Researcher: The target is a tail completion protein, with this sequence: MKDCGYAIRKAYFDKINANSYELSVYDTIAPDGSEPPFLLISSQTSVENSDKTSYNFDVSIQFDIVYRTFKSGEVGQKSVDEWANDLLEIIGTAPADYPNASPDFKIVTRNMASNQATFDYVEETYIFRRVIIVNHFVTQIL

The starting nanobody, numbered sequentially along its chain, is: DVQLVESGGGLVQPGGSLRLSCAASESSISNYILAWYRQGPGEQRELVAVIGKKGRTNYADSVKGRFTISRDNAKNMVYLLMSNLRPEDTAVYYCNRLSHEPWGQGTQVTVSS

This is the structural model for those sequences.
Amino acid sequence: MKDCGYAIRKAYFDKINANSYELSVYDTIAPDGSEPPFLLISSQTSVENSDKTSYNFDVSIQFDIVYRTFKSGEVGQKSVDEWANDLLEIIGTAPADYPNASPDFKIVTRNMASNQATFDYVEETYIFRRVIIVNHFVTQIL
Amino acid sequence: DVQLVESGGGLVQPGGSLRLSCAASESSISNYILAWYRQGPGEQRELVAVIGKKGRTNYADSVKGRFTISRDNAKNMVYLLMSNLRPEDTAVYYCNRLSHEPWGQGTQVTVSS
Repeated sequence: MKDCGYAIRKAYFDKINANSYELSVYDTIAPDGSEPPFLLISSQTSVENSDKTSYNFDVSIQFDIVYRTFKSGEVGQKSVDEWANDLLEIIGTAPADYPNASPDFKIVTRNMASNQATFDYVEETYIFRRVIIVNHFVTQIL
Repeated sequence: DVQLVESGGGLVQPGGSLRLSCAASESSISNYILAWYRQGPGEQRELVAVIGKKGRTNYADSVKGRFTISRDNAKNMVYLLMSNLRPEDTAVYYCNRLSHEPWGQGTQVTVSS
């Protein structure tokens, strides 16, 4: 049994970069010294009850768009909305749009769990975030 | 690292136009999201216009329809065309990578009768 979280994160990372997404994309955390705006991809995996012939996983992928600015929250929010729409177009809705997790894993189904915008005001800066969570049912290919 | 220098500011009457320029050196702008900011007297710096790597633009509501941001990656330049200028547009204008901390000297725009 392999942990599929990395494989699904990598599949999305590769797909997003292949579509020339505007933001820098990082796995889980941004490197020291990185400046917003950027996209973070993280995951959480639960093992479902596997049957005798397969291992199955529930994988939650979180897409976190982060942007920081001093003022003009209207422009900040609109920019984050547009980056989120671009991401959703790349993710797509049909099974043909699923990212490629071969050879080890197959995404059987997925659905959007949430798409939430938040903002905060810290040390005279506005921080805008868009958090998109997509749930996946994944099987390991044996 | 890319170095950005603003120019093209000046004194203009209300309703007038100016084109600000931002010359880049040391490296190409092609991989950056670029922006114009401004800071008026006694105010905090505000984001005015953004242009993405693929040319998508966004504007503050206060300047929408009057200002146009553009980029020329081949010439390593960013521009801000300002039309129908108003006294409240008076500020020092800065060109920078989006959300990047080090700032240039900026270029002063003054709109007065």

Modeller: All structures and binding effects here are computed, not measured.

Researcher: Would you expect K53N+N58H to destabilise the complex?

Modeller: Yes, it is likely destabilised. In the binder's CDR2, Lys53 packs against and hydrogen-bonds to target Glu22, while Asn58 hydrogen-bonds to target Glu82. The variant has no reliable pose, so either swap could be responsible. The starting sequence remains the working design.

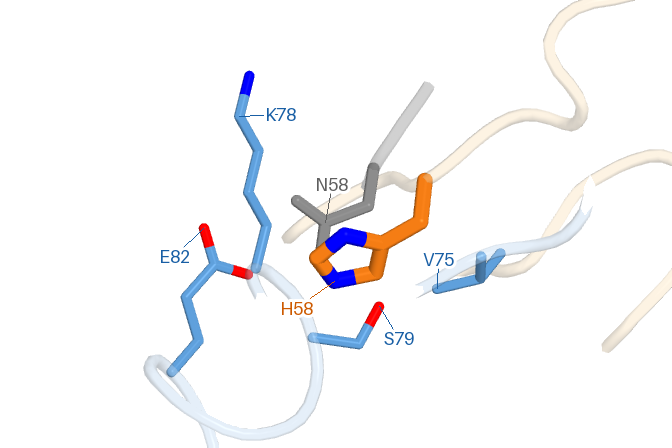
N58H near target Val75, Lys78, Ser79 and Glu82, with the old side chain gray, the new orange and the target blue. Here and below, any dashes link polar atoms that lie close in one sampled model; the text follows the consensus of the predictions, so the two can differ.

Researcher: What is the net effect of R56T on binding?

Modeller: A predicted loss. CDR2's Arg56 lies against target Glu82 and forms a salt bridge with target Asp86. Threonine is short and neutral, so it probably cannot serve this acidic stretch of helix.

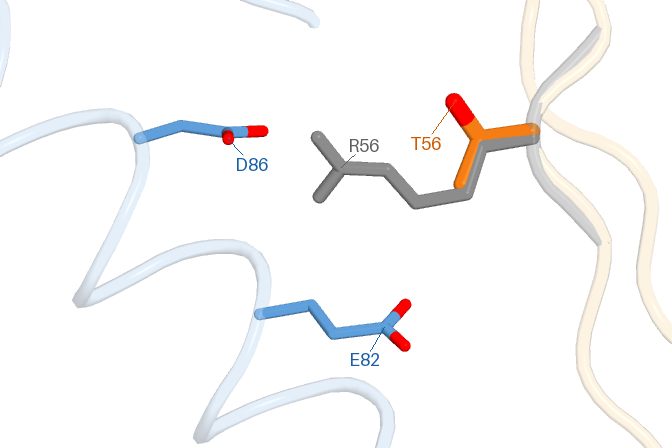
R56T, laid onto the earlier design's pose, near target Glu82 and Asp86.

Researcher: Could H100R cost the binder some grip?

Modeller: Yes, the predicted grip loosens. CDR3's His100 rests on target Glu35 and hydrogen-bonds to it. Arginine would seem to suit a glutamate, but its placement is uncertain; histidine's compact ring may matter more than charge.

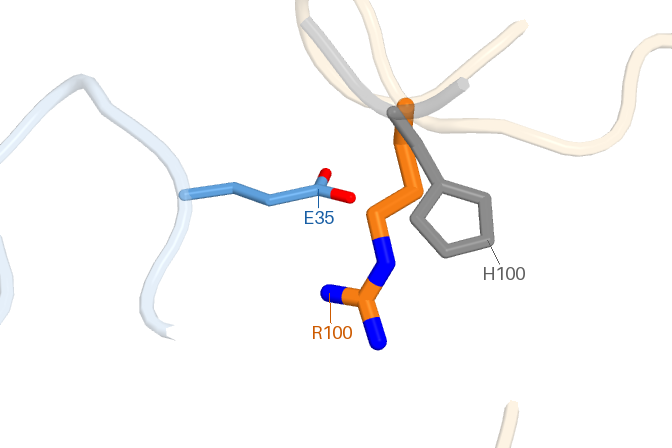
H100R beside target Glu35.

Researcher: L98E+H100Y binds about as well as the working design. True or false?

Modeller: False; it is predicted to bind worse. CDR3's Leu98 sits against target Pro37, Tyr67 and Trp83, a largely nonpolar patch where a carboxylate could be costly. The other swap replaces the histidine bonded to target Glu35, and their effects cannot be separated.

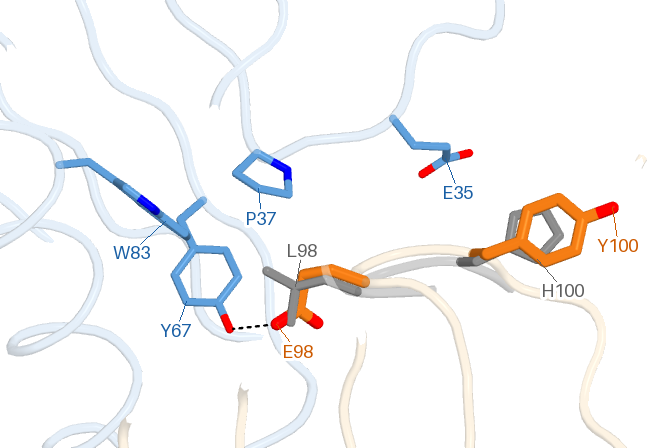
L98E+H100Y with target Glu35, Pro37, Tyr67 and Trp83.

Researcher: Is G52N likely to destabilise the complex?

Modeller: Yes, in the prediction. CDR2's Gly52 only grazes target Glu22, and no convincing pose emerges with asparagine. The contacts do not explain this, though a side chain might crowd or reshape the loop.

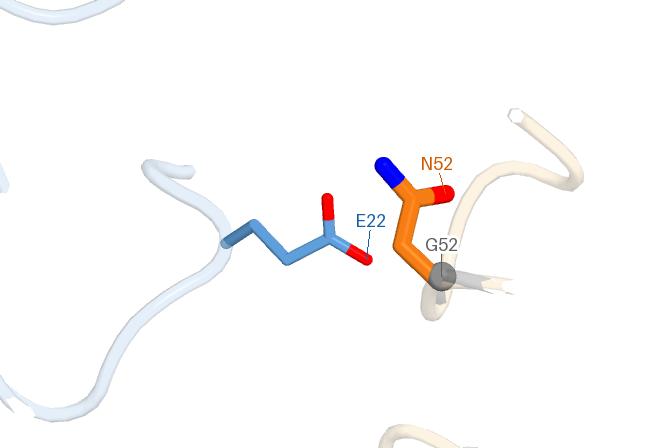
G52N, laid onto the earlier design's pose, beside target Glu22.

Researcher: What does L98P+S99N do to binding overall?

Modeller: A net loss is predicted. Proline replaces the leucine on the target's nonpolar patch and restricts CDR3's backbone. Asparagine replaces Ser99, which hydrogen-bonds to the backbone of target Arg68. Either could unsettle the loop.

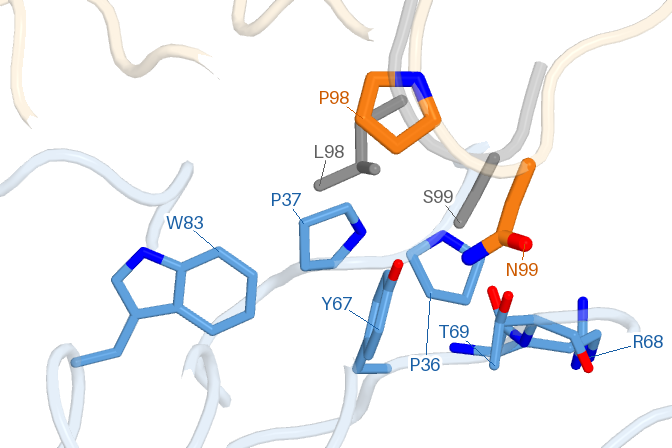
L98P+S99N, laid onto the earlier design's pose, near target Pro37, Tyr67, Arg68 and Trp83.

Researcher: Could R56Y loosen the binder's hold?

Modeller: Yes, it is expected to. Tyrosine offers bulk and a hydroxyl, but cannot reproduce the salt bridge to target Asp86. Small and large neutral replacements both fall short, suggesting that the charge matters.

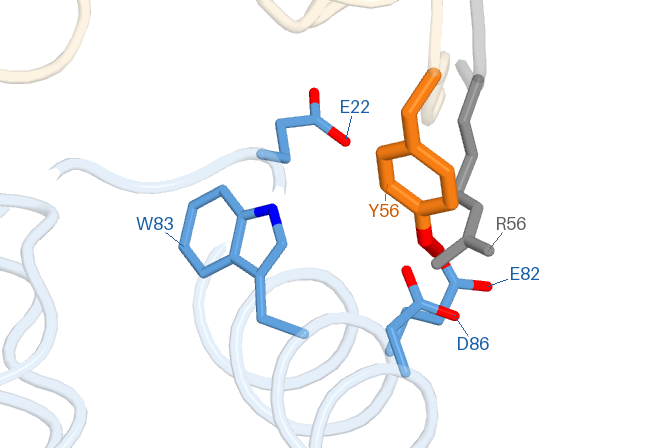
R56Y among target Glu22, Glu82, Trp83 and Asp86.

Researcher: True or false: K53R+S99N and the working design bind about equally?

Modeller: False; the variant's modelled binding is worse. Arginine keeps the positive charge near target Glu22 but changes its shape, while asparagine may not reproduce serine's bond to target Arg68. With no trustworthy pose, neither can be singled out.

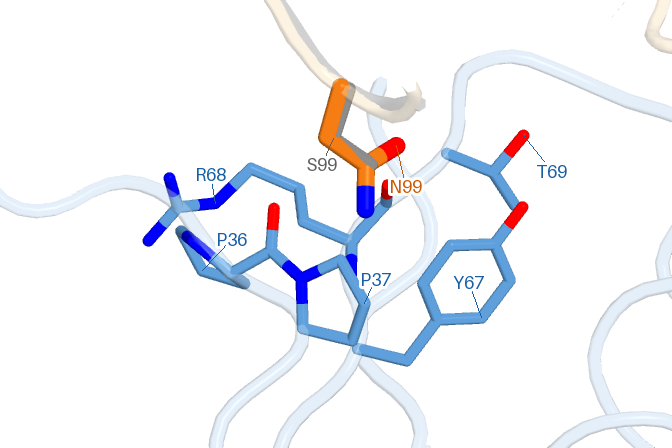
S99N, laid onto the earlier design's pose, near target Pro36, Pro37, Tyr67, Arg68 and Thr69.

Researcher: Would you expect V50W+H100R to make the complex less stable?

Modeller: Yes, it is likely less stable. CDR2's Val50 only brushes target Val75, and tryptophan may overfill that space. But H100R already scores as a setback alone, so tryptophan's own effect is unclear. The working design is still the starting sequence.

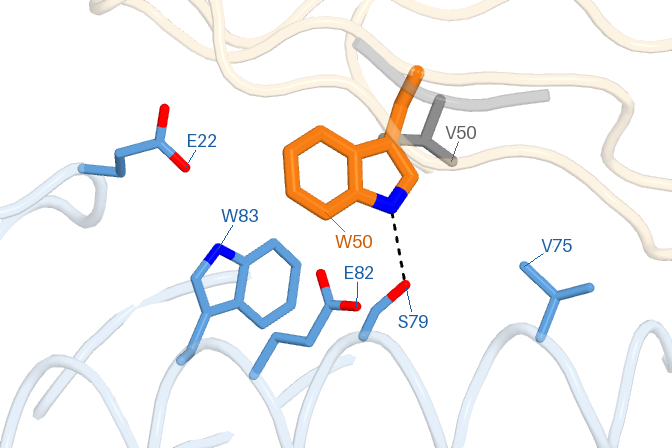
V50W among target Glu22, Val75, Ser79, Glu82 and Trp83.

Researcher: What is the net effect of I33M?

Modeller: A predicted gain in binding. CDR1's Ile33 packs against target Glu22 and Trp83. Methionine keeps both and also reaches target Pro37, plausibly because its unbranched chain is longer and more flexible. The binder's framework Leu47 also gains a backbone-to-backbone hydrogen bond with target Lys71. This becomes the working design.

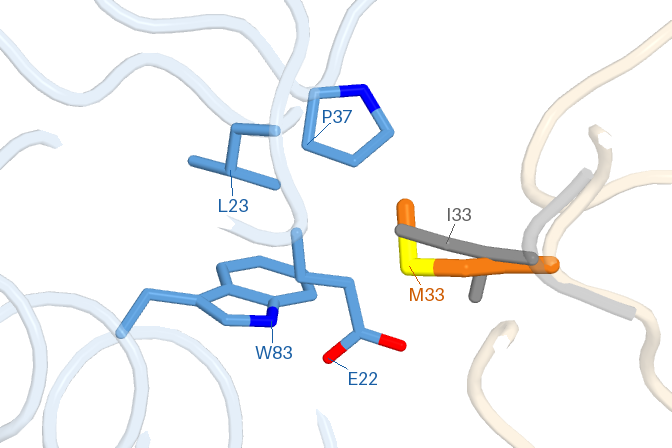
I33M with target Glu22, Leu23, Pro37 and Trp83.

Researcher: Could S99G+E101R weaken the grip?

Modeller: Yes, the predicted grip loosens sharply. Glycine removes the serine hydroxyl and Ser99's bond to target Arg68 may go with it. Arginine reverses the charge of CDR3's Glu101, which lightly touches target Glu35 and Phe70. The pose is uncertain and the cause unresolved, so both swaps are dropped.

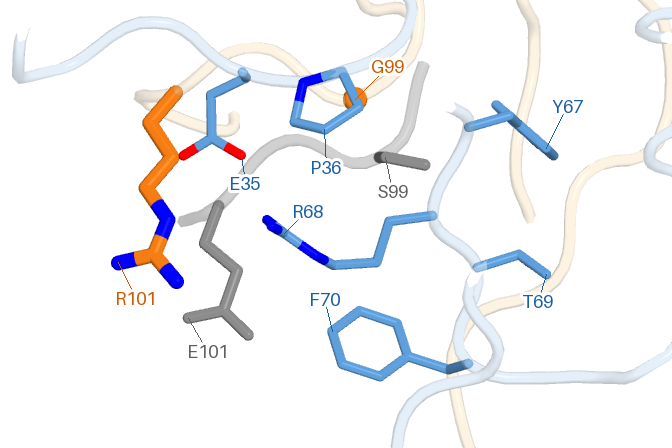
S99G+E101R near target Glu35, Arg68 and Phe70.

Researcher: Claim: V50Q+S99G binds about as well as the working design. True or false?

Modeller: False; it is predicted to bind far better. Where valine hardly met the target, Gln50 packs against target Val75 and hydrogen-bonds to target Tyr67 and Ser79, whose hydroxyls suit an amide. Gly99 makes no lasting contact.

Elsewhere, binder Gln44 bonds to target Tyr121, binder Arg45 meets target Phe70, and binder Asn58 meets target Val75. Binder Lys64 no longer sits near the like-charged target Lys78, though binder Leu98 loses target Trp83. Glutamine is the tempting explanation, but neither swap appears alone. Both enter the working design.

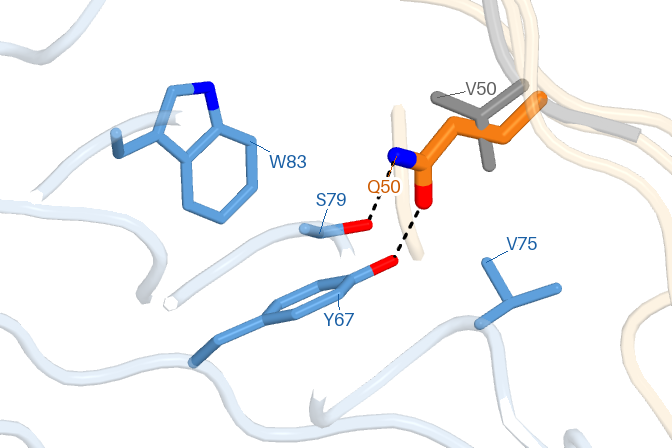
V50Q with target Tyr67, Val75, Ser79 and Trp83.

Researcher: Would G52H+N58E destabilise the complex?

Modeller: Yes, the predicted destabilisation is large. Binder Asn58 rests on target Val75 and hydrogen-bonds to target Glu82, which would probably repel a glutamate. Histidine also adds bulk at binder position 52, near target Glu22. No dependable pose shows which matters more.

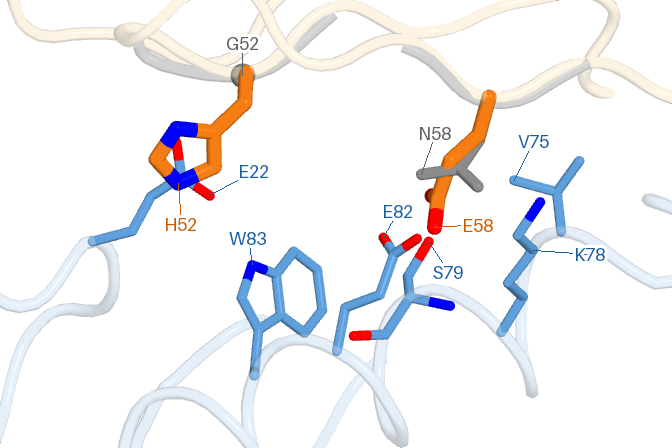
G52H+N58E, laid onto the earlier design's pose, near target Glu22, Val75 and Glu82.

Researcher: What is the net effect on binding of R56L?

Modeller: A large predicted loss. In the working design, Arg56 forms salt bridges with both target Glu82 and Asp86. Leucine loses them and merely grazes target Glu22, while binder Lys64 again approaches target Lys78. This reinforces the case for a positive charge here.

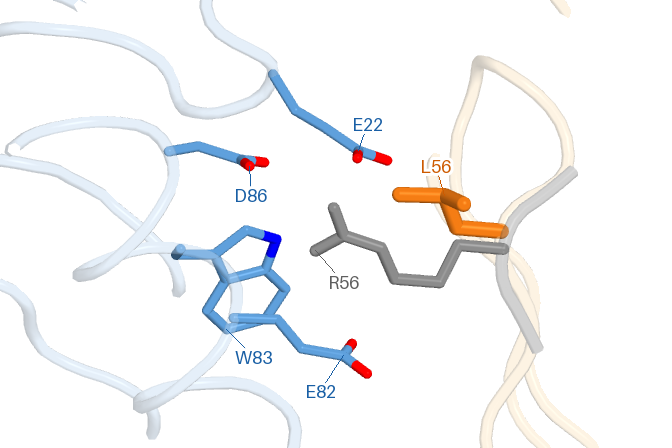
R56L among target Glu22, Glu82, Trp83 and Asp86.

Researcher: Could K53I+R56L cost the binder some of its hold?

Modeller: Yes, much of it, by prediction. Both swaps put hydrocarbon where positive side chains face acids: target Glu22 for Lys53, and target Glu82 and Asp86 for Arg56. R56L alone is already costly, so isoleucine's share is unknown. Neither is kept.

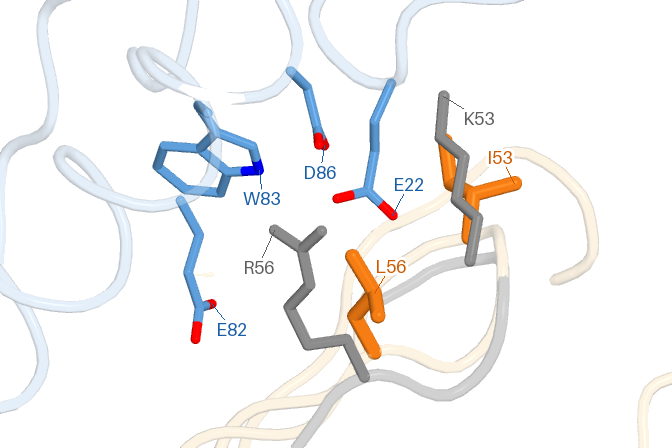
K53I+R56L near target Glu22, Glu82, Trp83 and Asp86.

Researcher: Which design comes out best overall?

Modeller: The one carrying I33M+V50Q+S99G, predicted to bind far better than the start, with a confidently modelled interface: DVQLVESGGGLVQPGGSLRLSCAASESSISNYMLAWYRQGPGEQRELVAQIGKKGRTNYADSVKGRFTISRDNAKNMVYLLMSNLRPEDTAVYYCNRLGHEPWGQGTQVTVSS

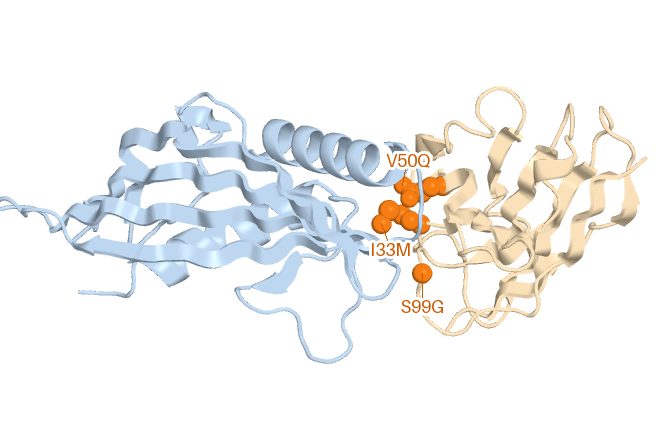
The final complex, with the target pale blue, the binder pale orange and side chains differing from the start as orange spheres.

Researcher: What does this target want from a binder?

Modeller: The predictions favor arginine at binder position 56 against target Glu82 and Asp86, histidine at 100 against target Glu35, and flexible, nonpolar methionine at 33 against target Glu22 and Trp83. They also favor glutamine at 50, bonding to target Tyr67 and Ser79, at least alongside glycine at 99.

Binder Lys53, Asn58 and Leu98 hold target Glu22, Glu82 and Pro37 respectively, though they change only in paired swaps. The framework contributes too, with binder Tyr37, Arg45 and Trp103 against target Phe70, and binder Leu47 bonded to target Lys71.

The predictions argue against neutral residues at binder position 56, arginine at 100 and giving up glycine at 52, and, less certainly, against acids at 58 or 98.